The target is a Cthe-2314-like HEPN domain-containing protein from Pseudomonas, and the sequence used here may be a single domain of it. Its binding site combines a helical patch rich in nonpolar side chains with a nearby strand and loop.

Target sequence: MRRRWNLPALKEHIRTIEPDKNWLLSTVDSVSHSLFIYQYHKSLARDAFAAYHVEHDPDGIKMFAATMMMGGDDEFEDAKLASEANLIAAINITRNTFDILAQLVNALALPQPLAIDRCDFTKVRDKLQESTLKAEISRVSQLHWYRYLAGFSNTIKHRQLITHTPSQKHEEKTGRYLGGGAEVASFDYRDDKFTSYWVQEVLEGTVEMHNEIVSLGITLNEHCLTPALP

Starting minibinder, 76 residues: GLFKEGRKPAENNELAKQLEEILEEFPEAREAAEKILKKRGLPLDFSGFSTQDVADLFQEVRAALGLPPDYRIYVV

Predicted complex (target, then binder):
Amino acid sequence: MRRRWNLPALKEHIRTIEPDKNWLLSTVDSVSHSLFIYQYHKSLARDAFAAYHVEHDPDGIKMFAATMMMGGDDEFEDAKLASEANLIAAINITRNTFDILAQLVNALALPQPLAIDRCDFTKVRDKLQESTLKAEISRVSQLHWYRYLAGFSNTIKHRQLITHTPSQKHEEKTGRYLGGGAEVASFDYRDDKFTSYWVQEVLEGTVEMHNEIVSLGITLNEHCLTPALP
Amino acid sequence: GLFKEGRKPAENNELAKQLEEILEEFPEAREAAEKILKKRGLPLDFSGFSTQDVADLFQEVRAALGLPPDYRIYVV
């Protein structure tokens, strides 16, 4: 059974040790609200082409024709844009949530907190003393999907967009149309080389990273709410 | 199938039928497909093609027409 992050308990802790830290209470609320924003974009990215195929192209012929020379109809182009825009938003909000969490770690767990404008997830990792919290942040920062989402987000922010390619699935035995979606192109970021993925695979990676955010939050509570020994 | 060895022909190949319809509407694509198949000693006839054969031909036609590699057919 998956444990839950007790945000009310963390908020009470914040109130007892930093009486003028309304900014930190707002930061806790921002982590919570980021999950709602994430779910919105995840759902729209996941469902973009499914809705198009059900309503407008149940056998895949319009999508197939659009790729040859004619271009897509308005509904196809809307689905393509919705798929791409909402995937980007889902990735970015997931990546940003780690840095919002890092603001909490910074203020609550570092012996000398970093300035707000110099604080991010990997910097708080590096500044933490040896602890279960440091060990867990270090582990998460090395996960494939953490690195993928960070690399993706930095690439589209500073370099170029990553190609978002509509695609169709067909059954091998019959050639029957099984539905469509999109693929995210491979890209390199620093020393990482990332293969192409289906949008659904990337979305599953974002789900895994949200589970890690919750796990880190639980660990932060344990770090802050367990009485220190003398 | 016939486009590449080691593939099984598809039963009532629906992707082949869709490609046939597209090629009837787009003469430039039809010409490209004929040239590609002729190099392999094949007629413009998808009998004996696997679904992956048709998907591969589709991509070669698109490349021959100068279209970008921005669409994919995934066979499962």
């Amino acid at each position: 059974m998956r444990r839950r992050w007790n945000l009310p308990a963390l908020k009470e802790h914040i109130r007892t040790i930093e009486p003028d830290k309304n900014w930190l209470l707002s930061t806790v609320d921002s982590v919570s609200h980021s999950l709602f924003i994430y779910q919105y974009h995840k759902s729209l990215a996941r469902d973009a082409f499914a809705a198009y195929h059900v309503e407008h192209d149940p056998d895949g012929i319009k999508m197939f024709a659009a790729t040859m020379m004619m271009g897509g109809d308005d509904e196809f182009e809307d689905a393509k844009l919705a798929s791409e825009a909402n995937l980007i938003a889902a990735i970015n909000i997931t990546r940003n949530t780690f840095d919002i969490l890092a603001q909490l770690v910074n203020a609550l767990a570092l012996p000398q907190p970093l300035a707000i404008d110099r604080c991010d997830f990997t910097k708080v990792r590096d500044k933490l003393q040896e602890s279960t919290l440091k060990a867990e942040i270090s582990r998460v920062s090395q996960l494939h999907w953490y690195r993928y989402l960070a690399g993706f987000s930095n690439t589209i922010k500073h370099r170029q967009l990553i190609t978002h390619t509509p695609s169709q699935k067909h059954e091998e035995k019959t050639g029957r149309y099984l539905g469509g979606g999109a693929e995210v192109a491979s890209f390199d970021y620093r020393d990482d080389k990332f293969t192409s993925y289906w949008v659904q695979e990337v979305l599953e990676g974002t789900v895994e990273m949200h589970n890690e955010i919750v796990s880190l939050g639980i660990t932060l509570n344990e770090h802050c709410l367990t009485p220190a020994l003398p | 199938g016939l486009f590449k060895e080691g593939r099984k022909p598809a039963e009532n190949n629906e992707l082949a039928k869709q490609l046939e319809e597209i090629l009837e509407e787009f003469p430039e694509a039809r010409e490209a497909a004929e040239k590609i198949l002729k190099k392999r000693g094949l007629p413009l006839d998808f009998s004996g093609f696997s679904t992956q054969d048709v998907a591969d031909l589709f991509q070669e036609v698109r490349a021959a027409l100068g279209l970008p590699p921005d669409y994919r057919i995934y066979v499962v």

All structures here are computational predictions, and all outcomes are calculated from their interfaces rather than measured. Each mutant is made from, and compared with, the best design so far, called the reference, which is initially the starting minibinder.

## Mutant 1: positions 15 and 72

Binder leucine 15 changes to glycine and arginine 72 to tryptophan. Leu15, in the first helix, rests against target Phe64, His170 and Gly175, while Arg72, in the binder's strand, forms a salt bridge with target Glu183. Predicted affinity falls sharply. No reliable binding pose emerges, so the new contacts are unknown. Glycine may cost both packing and helix stability, and tryptophan cannot supply the charge.

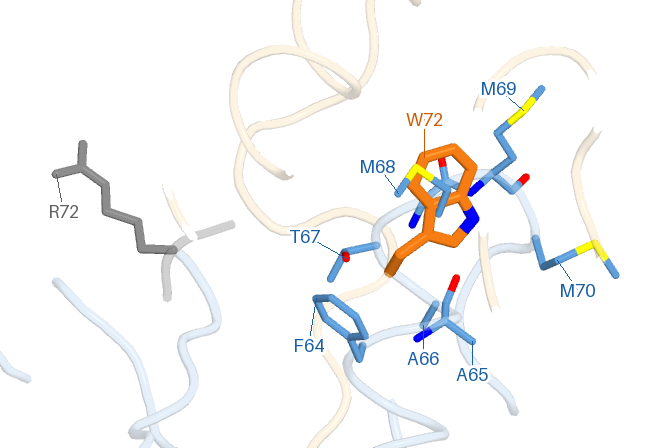
Arginine 72 to tryptophan, overlaid on the reference pose near target Phe64 to Met70, with the old side chain gray, the new one orange and target residues blue. Each close-up shows one of several predicted models, with close polar atoms joined by dashes; the description keeps to bonds found in a majority of the models.

## Mutant 2: positions 14 and 19

Both mutations lie in the first helix: glutamate 14 to arginine and leucine 19 to phenylalanine. Glu14 makes a backbone hydrogen bond with target Thr174 and lies against Gly175 and Arg176 of the same loop; Leu19 touches target Phe64. Predicted affinity is essentially unchanged, and the reference stays. Arg14 keeps the loop contacts despite the reversed charge. Phe19 has no consistent target contact, suggesting that direct contact from this position is dispensable.

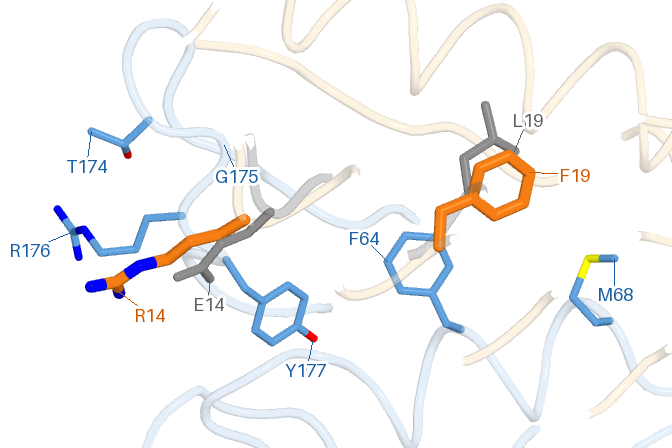
Glutamate 14 to arginine and leucine 19 to phenylalanine, with target Phe64, Met68 and Thr174 to Tyr177.

## Mutant 3: positions 61 and 70

This mutant changes valine 61 to lysine and aspartate 70 to serine. Val61, in the third helix, contacts target Met68, and Asp70, in the following loop, grazes target Thr165 and Pro166. Predicted affinity falls steeply. The binder cannot be placed with confidence. A charge beside the nonpolar methionine is a plausible cause, although the serine may contribute.

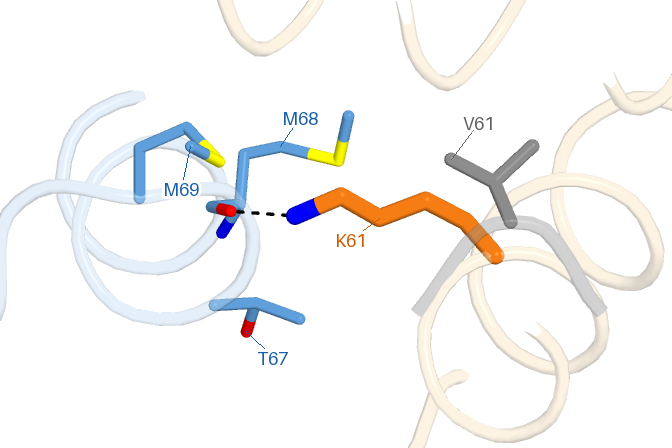
Valine 61 to lysine, with target Thr67, Met68 and Met69.

## Mutant 4: positions 19 and 70

Leucine 19 to valine shortens a side chain touching target Phe64, and aspartate 70 to valine replaces one that skims target Thr165 and Pro166. Predicted affinity falls. Val19 still reaches target Phe64 and Val70 settles against target Thr165, but binder Arg72 loses its backbone hydrogen bond to target Pro166. Disturbed strand pairing may therefore be responsible.

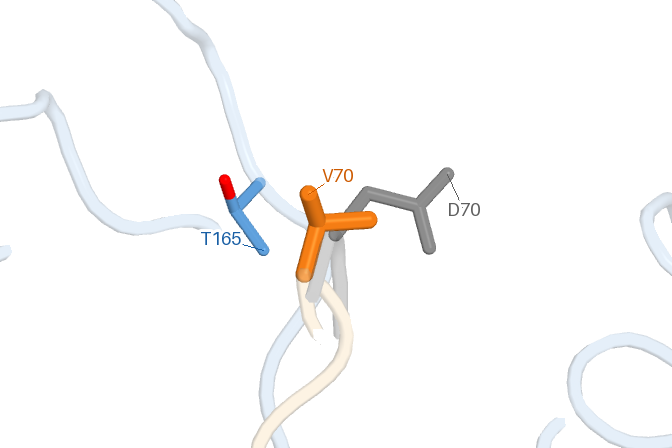
Aspartate 70 to valine, beside target Thr165.

## Mutant 5: position 22

Isoleucine 22 to valine trims a first-helix residue that sits against target Phe64, Ala65 and Met68. Predicted affinity holds about level, and the mutation is not kept. Valine reaches the same residues, so the extra methyl group seems to add little.

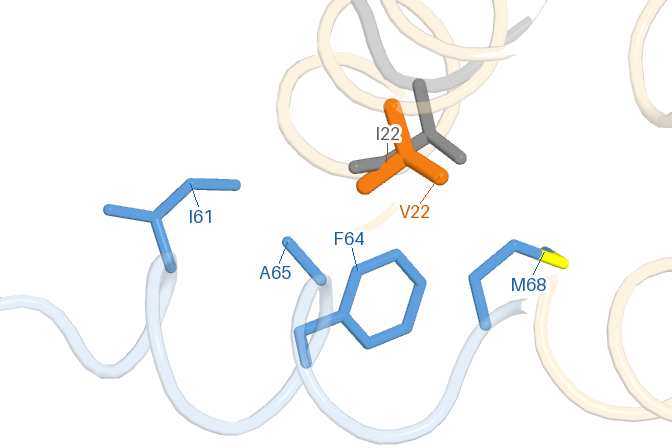
Isoleucine 22 to valine, with target Ile61, Phe64, Ala65 and Met68.

## Mutant 6: positions 65 and 72

Leucine 65 to methionine is paired with arginine 72 to lysine. Leu65, in the third helix, only just reaches target Met68. Arg72 pairs its backbone with target Pro166 and Gln168 and its charge with target Glu183. Predicted affinity rises, and this mutant becomes the reference. Met65 now packs against target Met68, while Lys72 preserves the arginine's interactions. The longer, flexible methionine probably improves nonpolar packing, though neither mutation is tested alone.

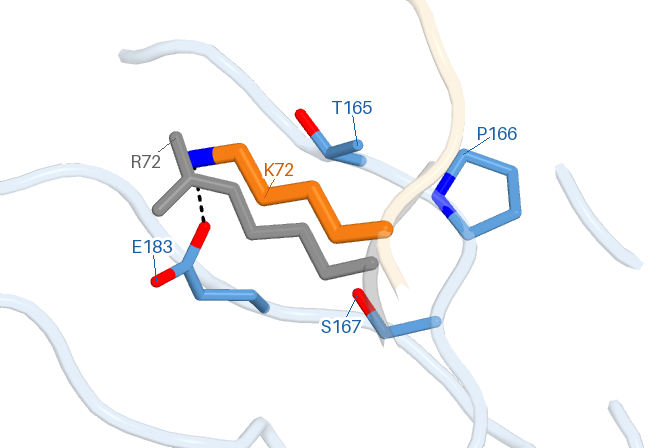
Arginine 72 to lysine, with target Thr165, Pro166, Ser167 and Glu183.

## Mutant 7: positions 14 and 75

The mutations are glutamate 14 to serine, beside target Thr174 to Arg176, and valine 75 to asparagine, where the binder's strand touches target Glu172. A large fall in predicted affinity follows. Ser14 keeps its backbone bond but loses contact with target Arg176, and Asn75 adds a hydrogen bond to target Glu172. That bond may be outweighed by serine's weaker preference for helices and asparagine's for strands.

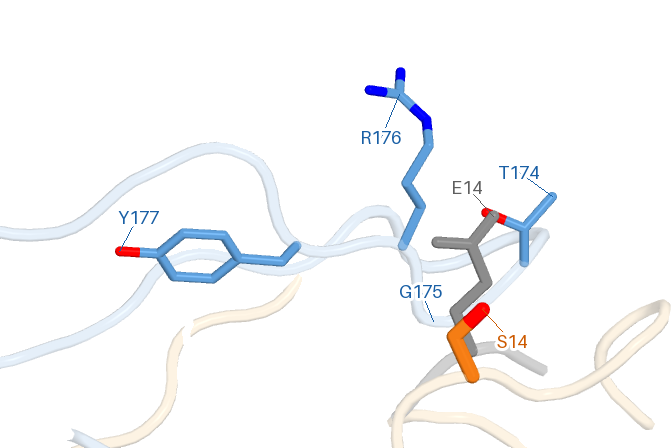
Glutamate 14 to serine, with target Thr174 to Tyr177.

## Mutant 8: position 14

Glutamate 14 to tyrosine alters only the residue lying against target Thr174 to Arg176. Here predicted affinity falls. Tyr14 retains those contacts, but packing is lost between binder Leu15 and target Gly175, and in places along the strand. The ring may shift the binder a little, although contacts gained on the nonpolar patch leave the explanation uncertain.

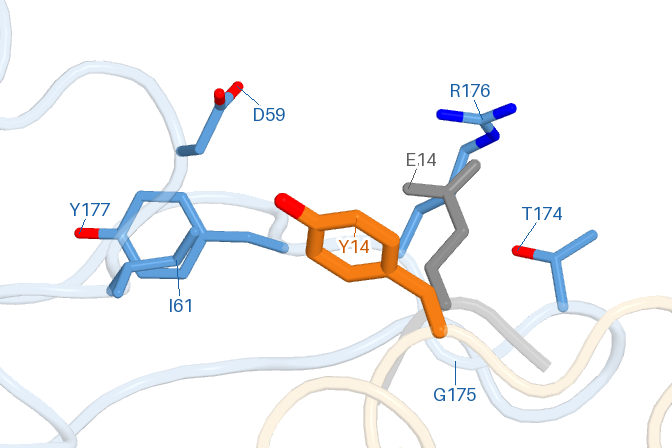
Glutamate 14 to tyrosine, with target Asp59, Ile61 and Thr174 to Tyr177.

## Mutant 9: positions 14 and 58

Glutamate 14 to aspartate, at the same target loop, accompanies phenylalanine 58 to isoleucine. From the third helix, Phe58 spans target Phe64 and Met68. The result is a fall in predicted affinity. Asp14 keeps the loop contacts, whereas Ile58 no longer reaches target Met68 and binder Leu15 loses its hold on target Phe64. Removing the ring plausibly loosens the nonpolar cluster, but an effect of aspartate cannot be excluded.

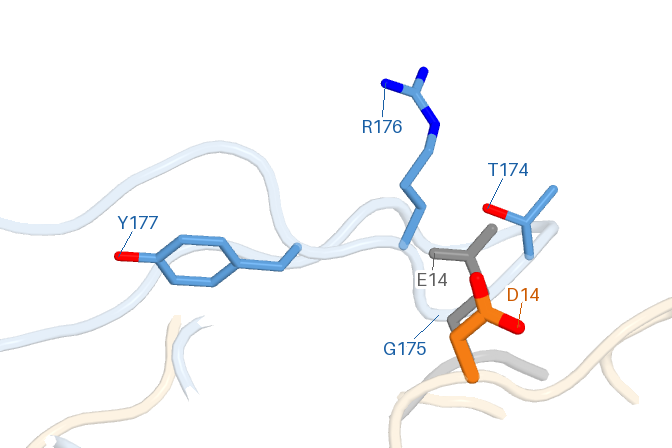
Glutamate 14 to aspartate, with target Thr174 to Tyr177.

## Mutant 10: positions 21 and 70

Glutamate 21 changes to phenylalanine and aspartate 70 to glutamine. Glu21, in the first helix, contacts target Ile61, and Asp70 brushes target Thr165 and Pro166. With both in place, predicted affinity falls. Phe21 still meets target Ile61, and Gln70 makes only glancing contact with target Thr163 and Thr165. Binder Lys72 loses the backbone bond to target Pro166, the same bond lost in mutant 4, hinting that Asp70 helps position the strand.

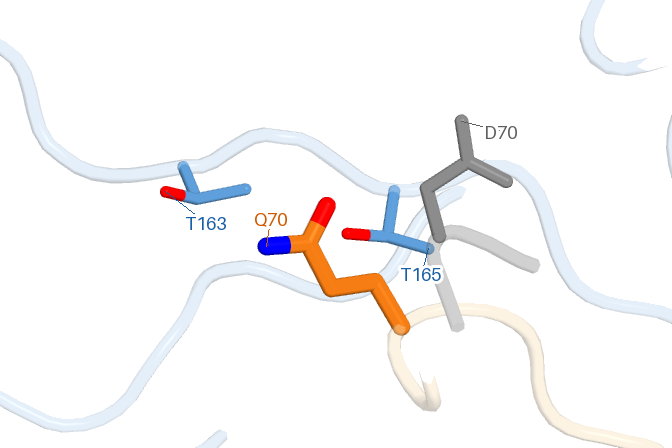
Aspartate 70 to glutamine, with target Thr163 and Thr165.

## Mutant 11: position 15

Leucine 15 to alanine shortens the side chain lodged among target Phe64, His170 and Gly175. Predicted affinity falls far below that of the reference. Ala15 keeps the contacts with target His170 and Gly175, including a backbone bond to the latter, but cannot reach Phe64. Leucine's bulk appears necessary to bridge the target's helix and its strand and loop.

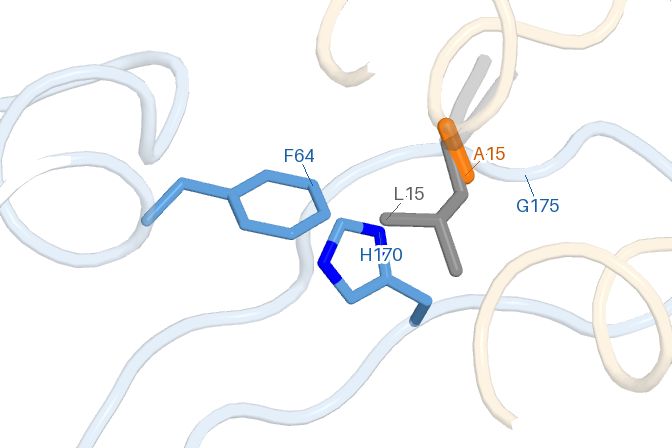
Leucine 15 to alanine, with target Phe64, His170 and Gly175.

## Mutant 12: position 71

Tyrosine 71 to phenylalanine removes a hydroxyl just before the binder's strand. Tyr71 nestles among target residues including Met63, Thr67 and Pro166, and hydrogen-bonds to target Gln168. Predicted affinity rises, making this the new reference. Phe71 gives up the hydrogen bond, keeps most of the packing and adds contact with target Phe64. This pocket seems to suit a wholly nonpolar ring better.

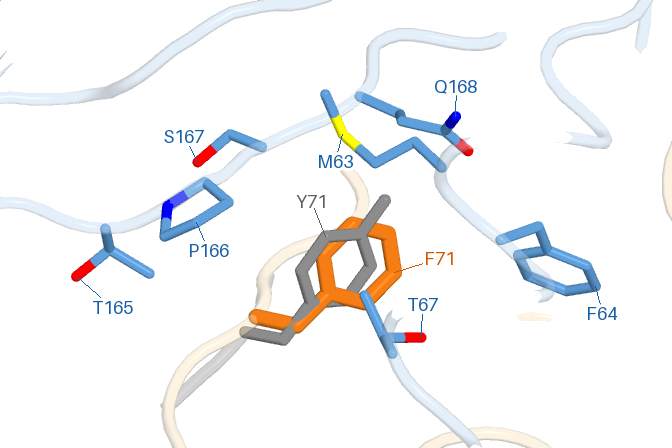
Tyrosine 71 to phenylalanine, with target Met63, Phe64, Thr67 and Thr165 to Gln168.

## Mutant 13: position 21

Glutamate 21 to tryptophan enlarges a residue that now scarcely meets target Ile61. There is no appreciable change in predicted affinity, so glutamate stays. Trp21 does lie against that isoleucine, but the contact may be too peripheral to matter.

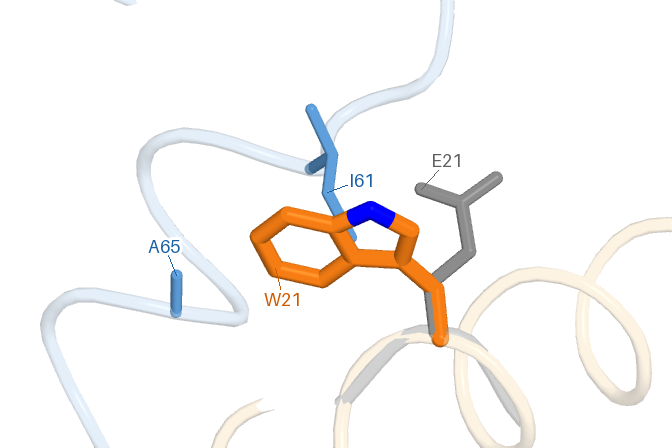
Glutamate 21 to tryptophan, with target Ile61 and Ala65.

## Mutant 14: positions 18 and 61

Glutamine 18 to arginine is combined with valine 61 to lysine. Gln18, in the first helix, contacts target Asp59, Ile61 and Phe64, while binder Val61 lightly touches target Met68. Predicted affinity falls heavily. Arg18 gains a salt bridge with target Asp59, but Lys61 makes no stable target contact, and binder Ile22 and Arg62 both lose their packing against target Met68. Lys61, shared with mutant 3, is the likelier cause, although it is never isolated.

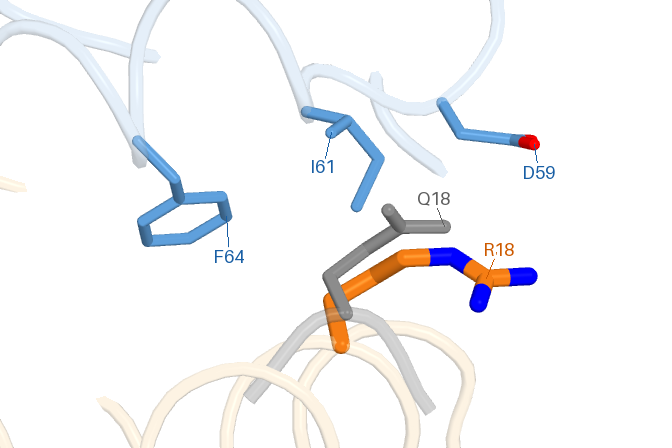
Glutamine 18 to arginine, with target Asp59, Ile61 and Phe64.

## Mutant 15: position 71

Phenylalanine 71 to glutamine replaces the ring held between target Met63, Phe64 and Thr67 and the target strand at Pro166 to Gln168. The fall in predicted affinity is large. Gln71 retains only a faint contact with target Ser167, presumably because a flexible polar side chain cannot fill the pocket as either aromatic ring does.

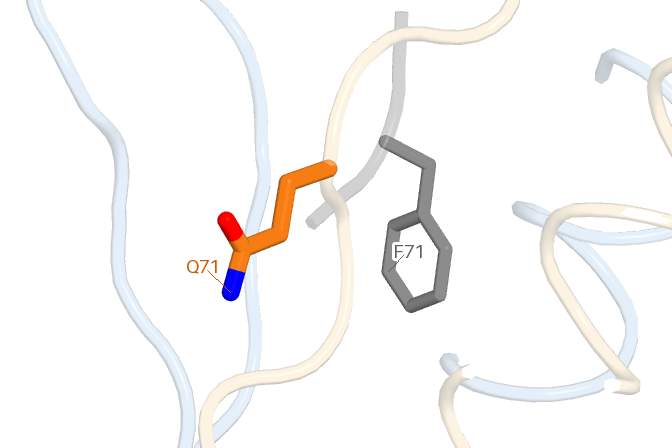
Phenylalanine 71 to glutamine, with the reference binder overlaid on the new pose and no target residue near enough to be drawn.

## The resulting design

The best design overall is mutant 12, which carries leucine 65 to methionine, tyrosine 71 to phenylalanine and arginine 72 to lysine. Its predicted affinity is far above that of the start, and its interface is modelled with confidence.

Final sequence: GLFKEGRKPAENNELAKQLEEILEEFPEAREAAEKILKKRGLPLDFSGFSTQDVADLFQEVRAAMGLPPDFKIYVV

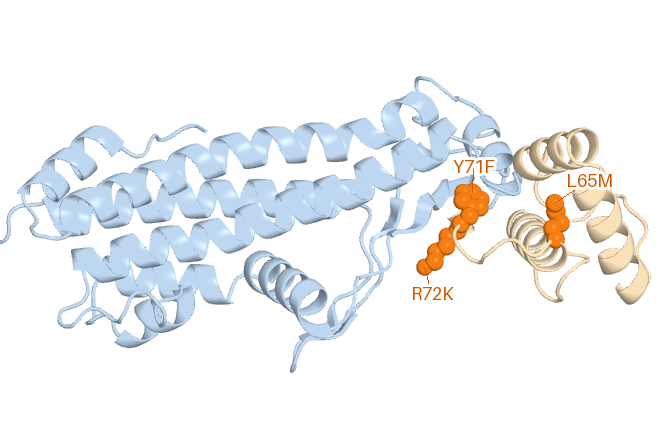
The whole final complex, with the target pale blue, the binder pale orange and the changed side chains Met65, Phe71 and Lys72 as orange spheres.

The predictions favor a binder that covers target Phe64 and Met68 with nonpolar side chains. The clearest preferences are for leucine's bulk at binder position 15 and an aromatic ring at 71, with phenylalanine ahead of tyrosine. Binder Phe58 and Met65 extend this surface, on the evidence of paired mutations, and position 22 accepts isoleucine or valine.

Alongside this patch, the favored designs pair binder residues 72 to 76, backbone to backbone, with target Pro166 to Glu172, and present a positive side chain at 72 to target Glu183. They also retain binder Glu14, Val75 and Asp70, the last forming a salt bridge with target Lys80 in the final model. The predictions disfavor small residues at binder position 15, glutamine at 71, tyrosine at 14 and probably lysine at 61. An added hydrogen bond or salt bridge does not ensure higher predicted affinity, which appears to depend more on keeping the nonpolar packing and strand pairing intact.